Editing a minibinder against the acetyltransferase WcaF

The target is the colanic acid biosynthesis acetyltransferase WcaF from Bacteroidota: MTSTKVNLSAYKPRKGLAGKGFYVLAPWYITHIVVFMNPFCTSYRLKRLLLKLFGAKLGKKVVIKPRVHIKYPWKLRIGDHCWIGEEVWIDNLDEVEIGSNVCLSQGAMLLCGNHDYSKPGFDLMTAGIRIEEGAWVGARATIVPGCHIGEHAVVQAGSVAGGSLKARTIYRGNPAVGIKDRSLGEA

The starting design is a 65-residue minibinder: MSKEERRAAFRALVDFMARMFGFTPETEEIMKRLVDSDVEDEDDESDDKFYEENPDFLERVWGRQ

The predicted pose of the binder on its target:
């Protein structure tokens, strides 16, 4: 009986995934390489402008460090006063919405795509990510498809978070679990 | 770099992109309006106002031309 084997050759690419044609994808691909992946380009204003030109919705004072990957700017919203650290990877095959005052620390990954491990054809699945105001995603943390991070929640460095994370709660591990309430001191 | 110099540089970038990617004069003008708005963005306002006033921006700039 050989009824259930993985067969990657049966994979059928999802048509229309980007939601835009070559006319947008090619210019974005070139811009992404030349500006965003260029370690010598440190202008946050230039990166903010270019993302907006490609359809991202950005608030004011968004800092984007070098080597930040963004798959589809037109599927990205970022609120005011956000810090996007070096080598952050926003693989936004689906919508990513980030509130104001969010920090994505160095190397954090927002992954909107996954494959159905229950299907021999390795079918692509996508789901959005929502990160509420004031949240902090720690260095090299991985946020999986469909994750909703509540306001002022923390995902500690190196954690893998999915599902719904409660507001003002510190999460740790893989899978990330709430370990304590976040207490914010007075300014 | 002064605000005036940044506006000029970003508008020149849009000119370059227009030649590189074949933007229409209408598309180029719309993009330059976004440049001007972005350079003036010392205010509390987000890009939402721009997109509310230009609801077809993505289609006019990145749709079929």
């Amino acid at each position: 009986m050989t009824s259930t084997k993985v067969n990657l050759s049966a994979y059928k690419p999802r048509k229309g995934l980007a939601g835009k044609g070559f006319y947008v994808l090619a210019p974005w691909y070139i811009t992404h390489i030349v500006v965003f992946m260029n370690p010598f380009c440190t202008s946050y204003r230039l990166k903010r402008l270019l993302l907006k030109l490609f359809g991202a919705k950005l608030g004011k004072k968004v800092v984007i460090k070098p080597r930040v990957h963004i798959k589809y700017p037109w599927k990205l919203r970022i609120g005011d006063h956000c810090w996007i650290g070096e080598e952050v990877w926003i693989d936004n095959l689906d919508e990513v919405e980030i509130g104001s005052n969010v920090c994505l620390s160095q190397g954090a990954m927002l992954l909107c795509g996954n494959h159905d491990y229950s299907k021999p054809g390795f079918d692509l699945m996508t789901a959005g990510i929502r990160i509420e105001e004031g949240a902090w995603v720690g260095a090299r943390a991985t946020i999986v498809p469909g994750c909703h991070i509540g306001e002022h929640a923390v995902v500690q460095a190196g954690s893998v978070a999915g599902g719904s994370l409660k507001a003002r709660t510190i999460y740790r591990g893989n899978p990330a679990v709430g370990i304590k309430d976040r207490s914010l001191g007075e300014a | 770099m002064s605000k005036e110099e940044r506006r000029a540089a970003f508008r020149a970038l849009v000119d370059f992109m227009a030649r590189m990617f074949g933007f229409t004069p209408e598309t180029e003008e719309i993009m330059k309006r976004l440049v001007d708005s972005d350079v003036e963005d010392e205010d509390d306002e987000s890009d939402d106002k721009f997109y509310e006033e230009n609801p077809d921006f993505l289609e006019r700039v990145w749709g079929r031309q």

All structures and outcomes here are computed, not measured.

The binder lies across a greasy helical patch. Its F10, M17, M31, L34, V35 and F57 cover target L46, L49, L53 and F54, while its F21 and W62 reach target V24, P27 and I30. Along the positive rim, binder D38 and D47 pair with target K52, D38 also pairs with target R48, and binder R6 lies beside target R45. Each mutant is compared with the parent sequence, meaning the best design so far. Edited positions always belong to the binder.

Might F10→E with M17→I wreck predicted binding? In the first helix, F10 rests against target R45, L46 and L49, and M17 against target F54.

Result: Yes, binding is predicted to worsen, and no reliable pose emerges. A charge among leucines is probably costly, but the isoleucine may share the blame.

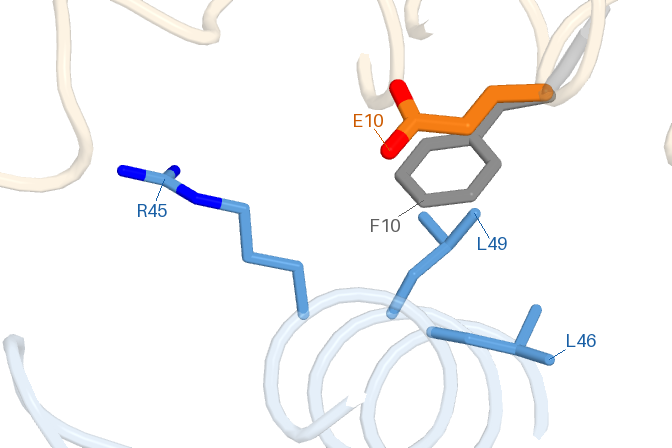
F10→E overlaid on the parent's pose near target R45, L46 and L49, with the old side chain gray, the new one orange and target residues blue. Each close-up shows one of several predicted models, with close polar atoms joined by dashes; the discussion ignores those that don't recur across predictions.

Should F10→Y with V35→I be avoided? F10 and the second helix's V35 both touch target L49.

Result: Yes, predicted binding drops, and the placement is uncertain. Both edits add bulk around the same leucine and may crowd it.

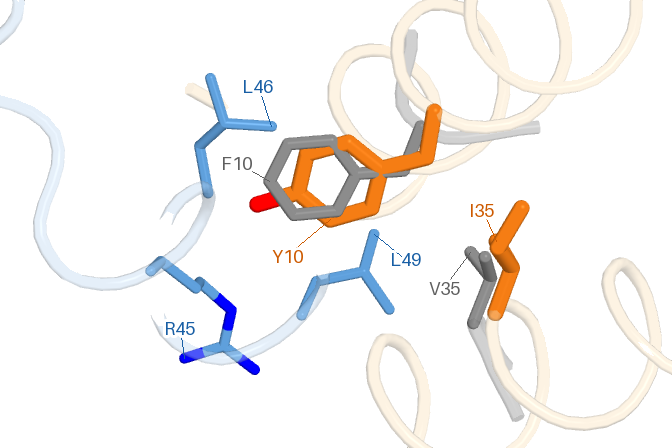
F10→Y and V35→I with target R45, L46 and L49.

Is F57→Y with L58→M a gain or a loss? In the fourth helix, F57 touches target L53, while L58 only grazes target K20, F54, G55 and W74.

Result: A predicted gain, so both edits are kept. Y57 retains its contact and hydrogen-bonds to the backbone of target L53, while flexible M58 settles against target K20, F54 and G55. Either could account for the improvement.

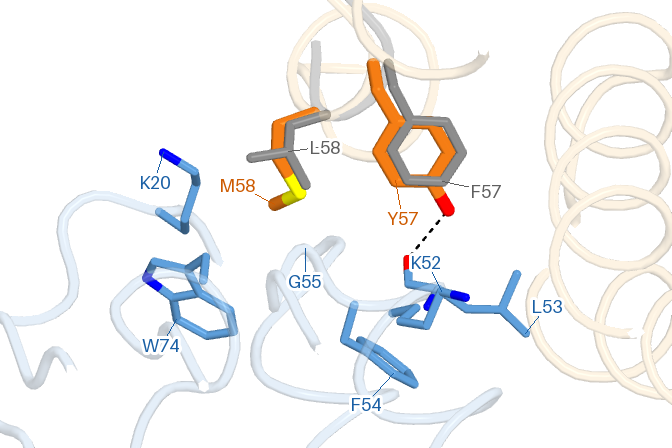
F57→Y and L58→M with target K20, L53, F54, G55 and W74.

Good or bad: F10→Y alone? The old ring touches target R45, L46 and L49.

Result: Neither; predicted binding is about the same, and the parent stays. Y10 keeps the leucines but leaves target R45. The hydroxyl seems tolerable, which casts suspicion on V35→I in the earlier pair, although the parent has since changed.

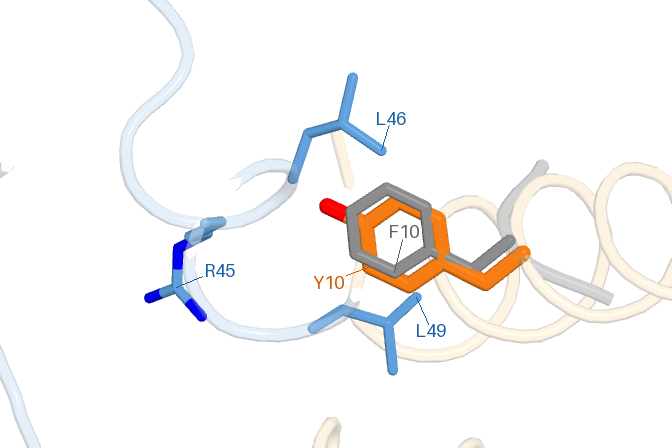
F10→Y with target R45, L46 and L49.

Is it correct that M31→Y with L34→Y outperforms the parent sequence? Both second-helix residues touch target L53, and L34 also meets target K52.

Result: Incorrect; it is predicted to underperform badly, with no dependable pose. The rings may be too large for this snug region.

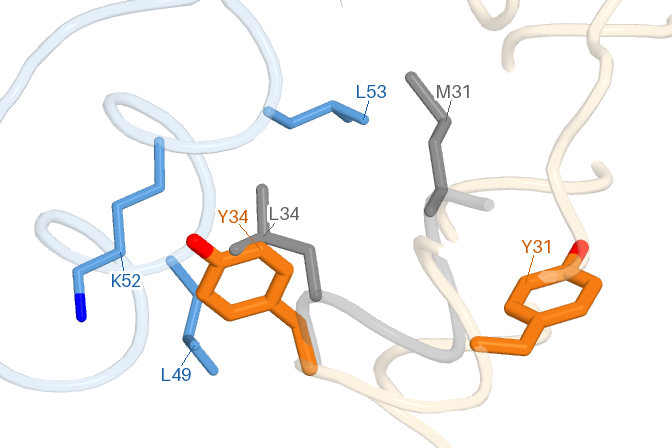
M31→Y and L34→Y with target L49, K52 and L53.

How does E42→D affect the bound state? E42 sits in a loop without lasting target contact.

Result: The modelled bound state is strongly destabilised, and the pose becomes uncertain. The contacts do not explain why.

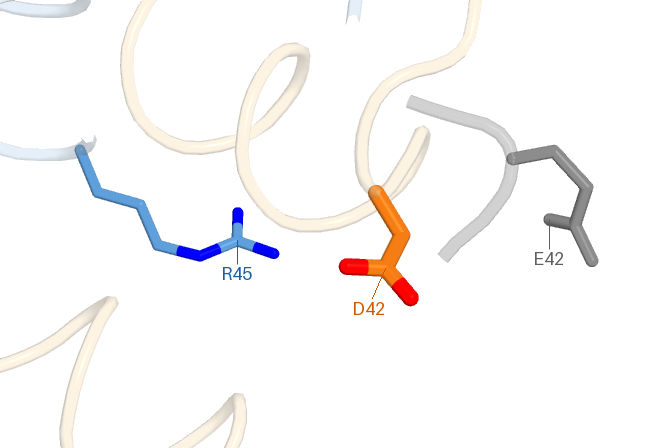
E42→D overlaid on the parent's pose near target R45.

Should I worry about L34→Y by itself? L34 leans on target K52 and L53.

Result: Yes, predicted binding worsens sharply, with no trustworthy placement. This edit suffices for a large loss without M31→Y, probably because the ring cannot fit the leucine's space.

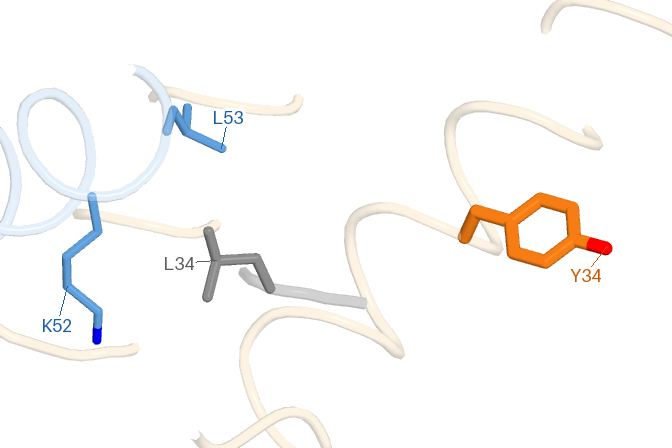
L34→Y overlaid on the parent's pose near target K52 and L53.

Should F21→V with M58→F be avoided? F21 in the first helix covers target P27 and I30; M58 meets target K20, F54 and G55.

Result: Yes, predicted binding plunges, and no convincing pose is found. Valine may leave a gap, or the rigid ring may clash where methionine could bend.

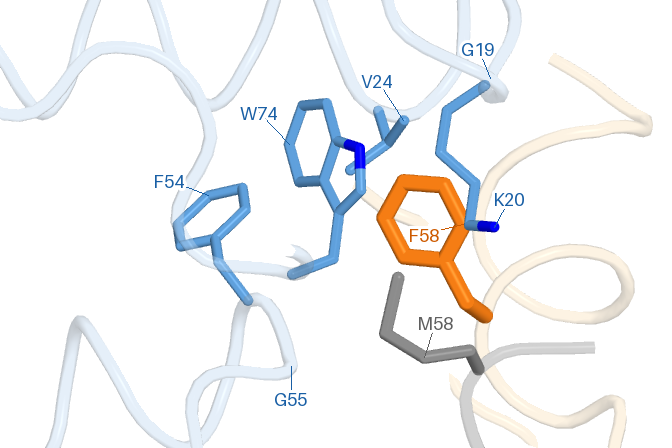
M58→F overlaid on the parent's pose near target K20, F54, G55 and W74.

Would you call D15→S with D44→N a gain or a loss? D15 in the first helix has no regular target partner, and loop residue D44 brushes target K60.

Result: A computed gain, and both edits carry forward. N44 hydrogen-bonds to target R48 and lies against target K60, while S15 stays out of contact. The amide is the more visible explanation, but its effect is not isolated.

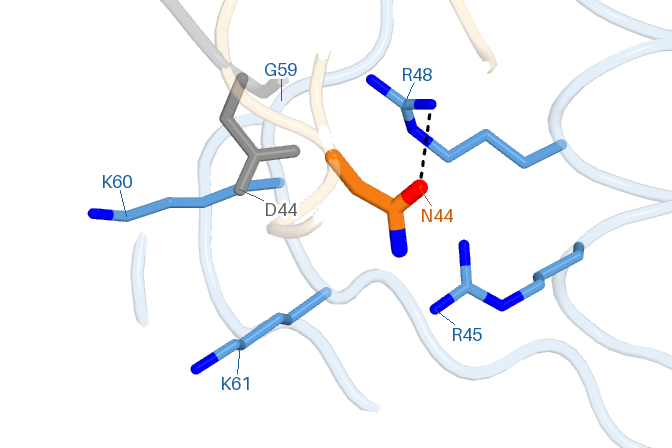
D44→N with target R45, R48 and K60.

Good or bad: L34→I with N44→D? L34 touches target K52 and L53; N44 engages target R48 and K60.

Result: Very bad, by prediction. I34 retains only target L53, D44 loses its partners, and binder W62 slips off target Y23. Isoleucine's branching near the backbone may fit poorly, though undoing the amide could also matter.

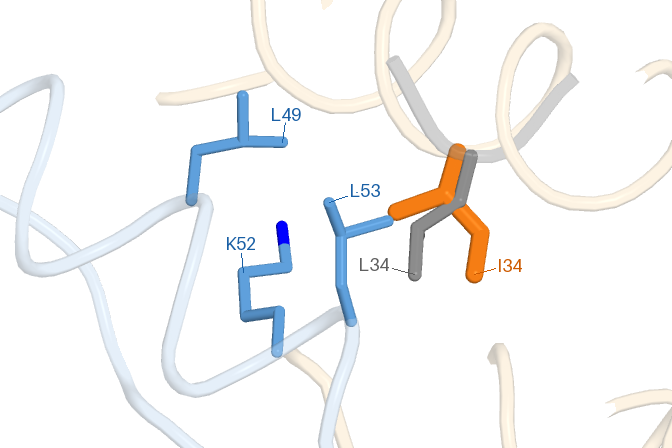
L34→I with target L49, K52 and L53.

Does N44→Q with W62→G outperform the parent sequence? N44 engages target R48 and K60. W62 in the fourth helix spans target Y23, V24, P27 and F54 and hydrogen-bonds to the backbone of target L53.

Result: No, it is predicted to fall far short, without a reliable pose. Glycine removes the whole ring and favors helices poorly, a likely cause, though the longer amide may contribute.

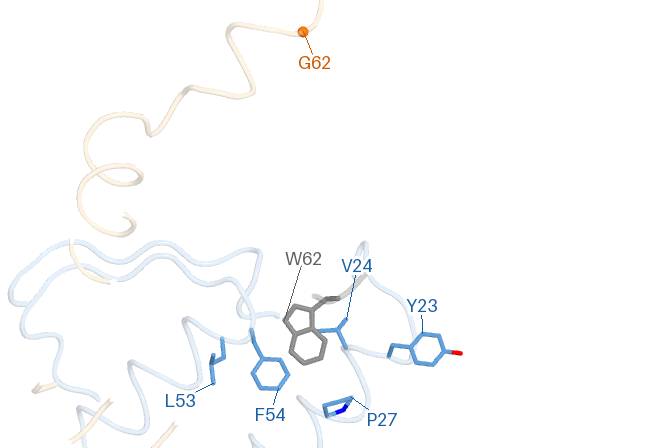
W62→G overlaid on the parent's pose near target Y23, V24, P27, L53 and F54.

What do L13→F and Y51→E do to the bound state? L13 in the first helix skims target L46 and L50; Y51 in the third rests on target K57.

Result: The computed bound state is greatly destabilised, its geometry uncertain. Phenylalanine may overfill its space, or glutamate may be a poor substitute for a ring lying along lysine's carbon chain.

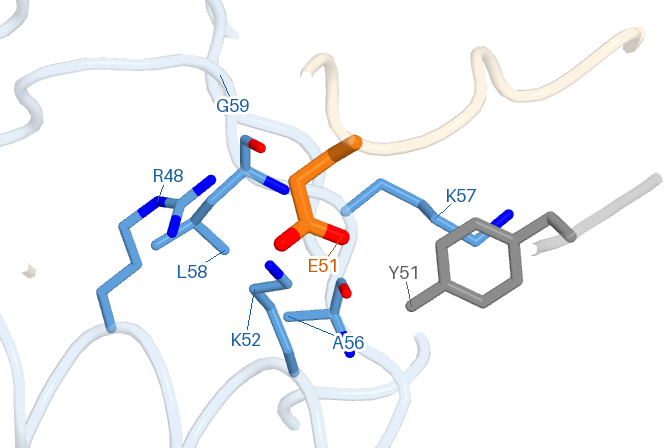
Y51→E overlaid on the parent's pose near target K52, A56 and K57.

Is N44→W cause for worry? N44 hydrogen-bonds to target R48 and touches target K60.

Result: Yes, binding is predicted to worsen greatly, and the placement is unreliable. A bulky ring probably suits this polar spot less well than a small amide.

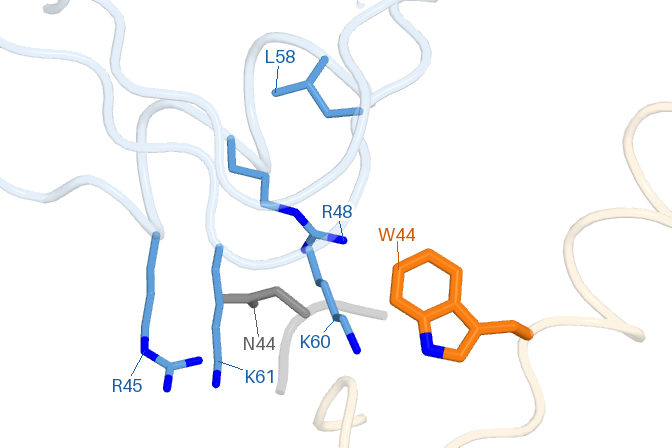
N44→W overlaid on the parent's pose near target R45, R48 and K60.

Should R6→E be avoided? R6 in the first helix presses against target R45, positive beside positive.

Result: No, it boosts predicted binding and is kept. E6 forms a salt bridge with target R45, apparently turning repulsion into attraction. Binder D38 and D41 also gain salt bridges, to target R45 and R48 respectively.

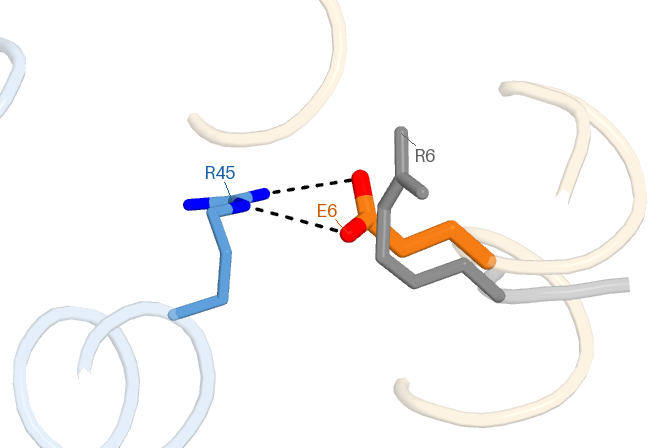
R6→E with target R45.

In your view, is M20→F with E42→D a gain or a loss? Neither M20 in the first helix nor E42 in the loop holds a steady target contact.

Result: A predicted gain, and both join the parent sequence. F20 grazes target I30, the backbone of D42 hydrogen-bonds to target K60, and binder D47 gains a salt bridge to target R48. E42→D fared badly alone in an earlier parent, so either F20 compensates or the changed background matters.

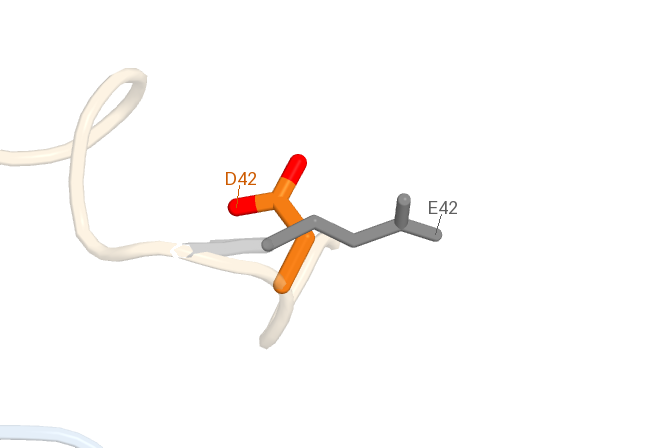
E42→D, with no target residue near enough to draw.

Good or bad: D47→A? This loop aspartate forms salt bridges with target R48 and K52.

Result: Bad, according to the prediction. A47 scarcely reaches target K52, and binder D38 and D41 lose their bridges to target R48. The aspartate seems to steady a wider charged network.

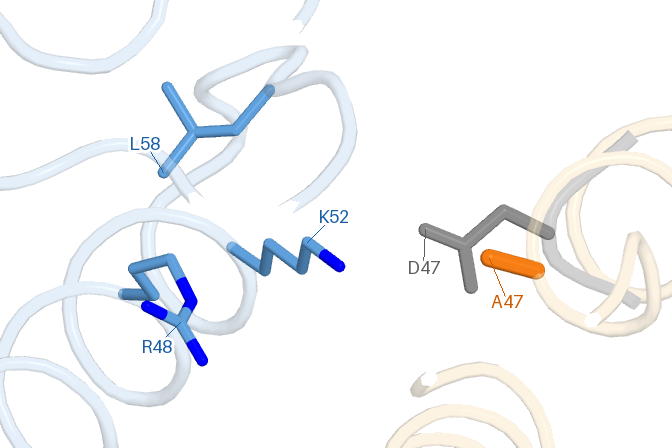
D47→A with target R48, K52 and L58.

Is it correct that E40→K outperforms the parent sequence? E40 is a loop residue with no persistent target partner.

Result: Correct; it is predicted to do better and is retained. K40 has no partner either. Binder R64 gains contact with target Y23, while binder D38 stops packing against target K52, and binder D41 and N44 lose bonds to target R48 and D80 respectively. These shifts do not clearly explain the gain, though less repulsion within the acidic loop might.

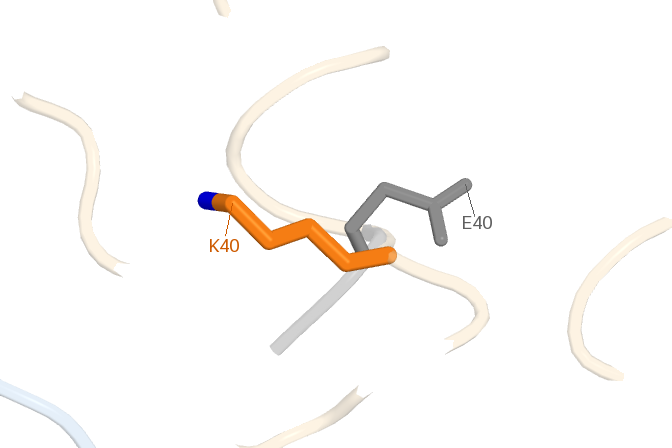
E40→K, with no target residue near enough to draw.

How would you characterise the impact of F10→Y with D47→A? F10 touches target R45, L46 and L49, and D47 pairs with target K52.

Result: The predicted bound state is destabilised. Y10 keeps the old contacts, but A47 loses its salt bridge, binder D38 loses its bridge to target R48, and binder M17 leaves target L53. The earlier single edits point to D47→A as the likelier cause.

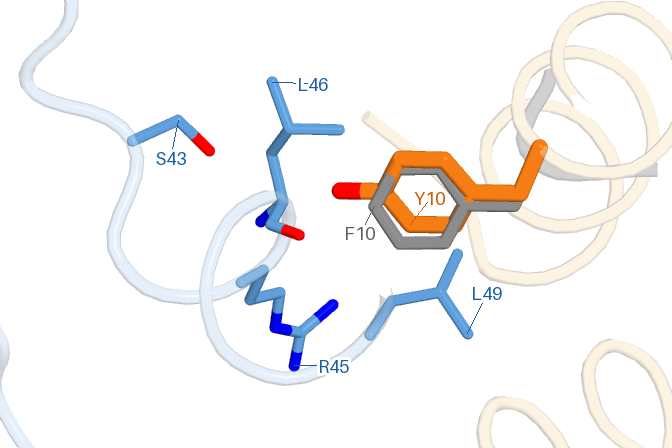
F10→Y with target S43, R45, L46 and L49.

The best design carries R6→E, D15→S, M20→F, E40→K, E42→D, D44→N, F57→Y and L58→M. It is predicted to bind far better than the start, with a confidently modelled interface: MSKEEERAAFRALVSFMARFFGFTPETEEIMKRLVDSDVKDDDNESDDKFYEENPDYMERVWGRQ

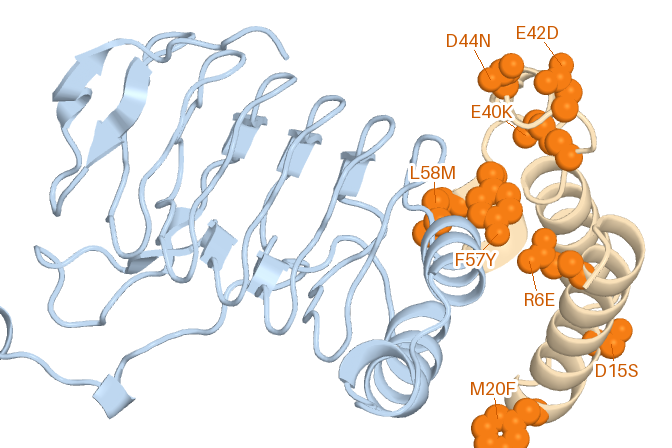
The final complex, with the target pale blue, the binder pale orange and side chains that differ from the start as orange spheres.

For this target, the predictions favor closely fitted hydrophobic side chains over the greasy patch: an aromatic ring at binder position 10, leucine at 34, and support from M17, F21, M31, V35 and M58. Binder W62 and Y57 combine packing with hydrogen bonds to the backbone of target L53, and binder Y51 covers target K57. Many of these were edited only in pairs, so their separate worth is uncertain.

At the positive rim, the predictions favor acids that meet a partner: binder E6 for target R45, and binder D38 and D47 for target R48 and K52. Negative charge is not preferred everywhere, since the best design has a small amide at 44 and lysine at 40. They disfavor arginine facing target R45, tyrosine at binder 34, tryptophan at 44 and removing the acid at 47, and, less certainly, burying a charge at 10 or stripping the ring from 62.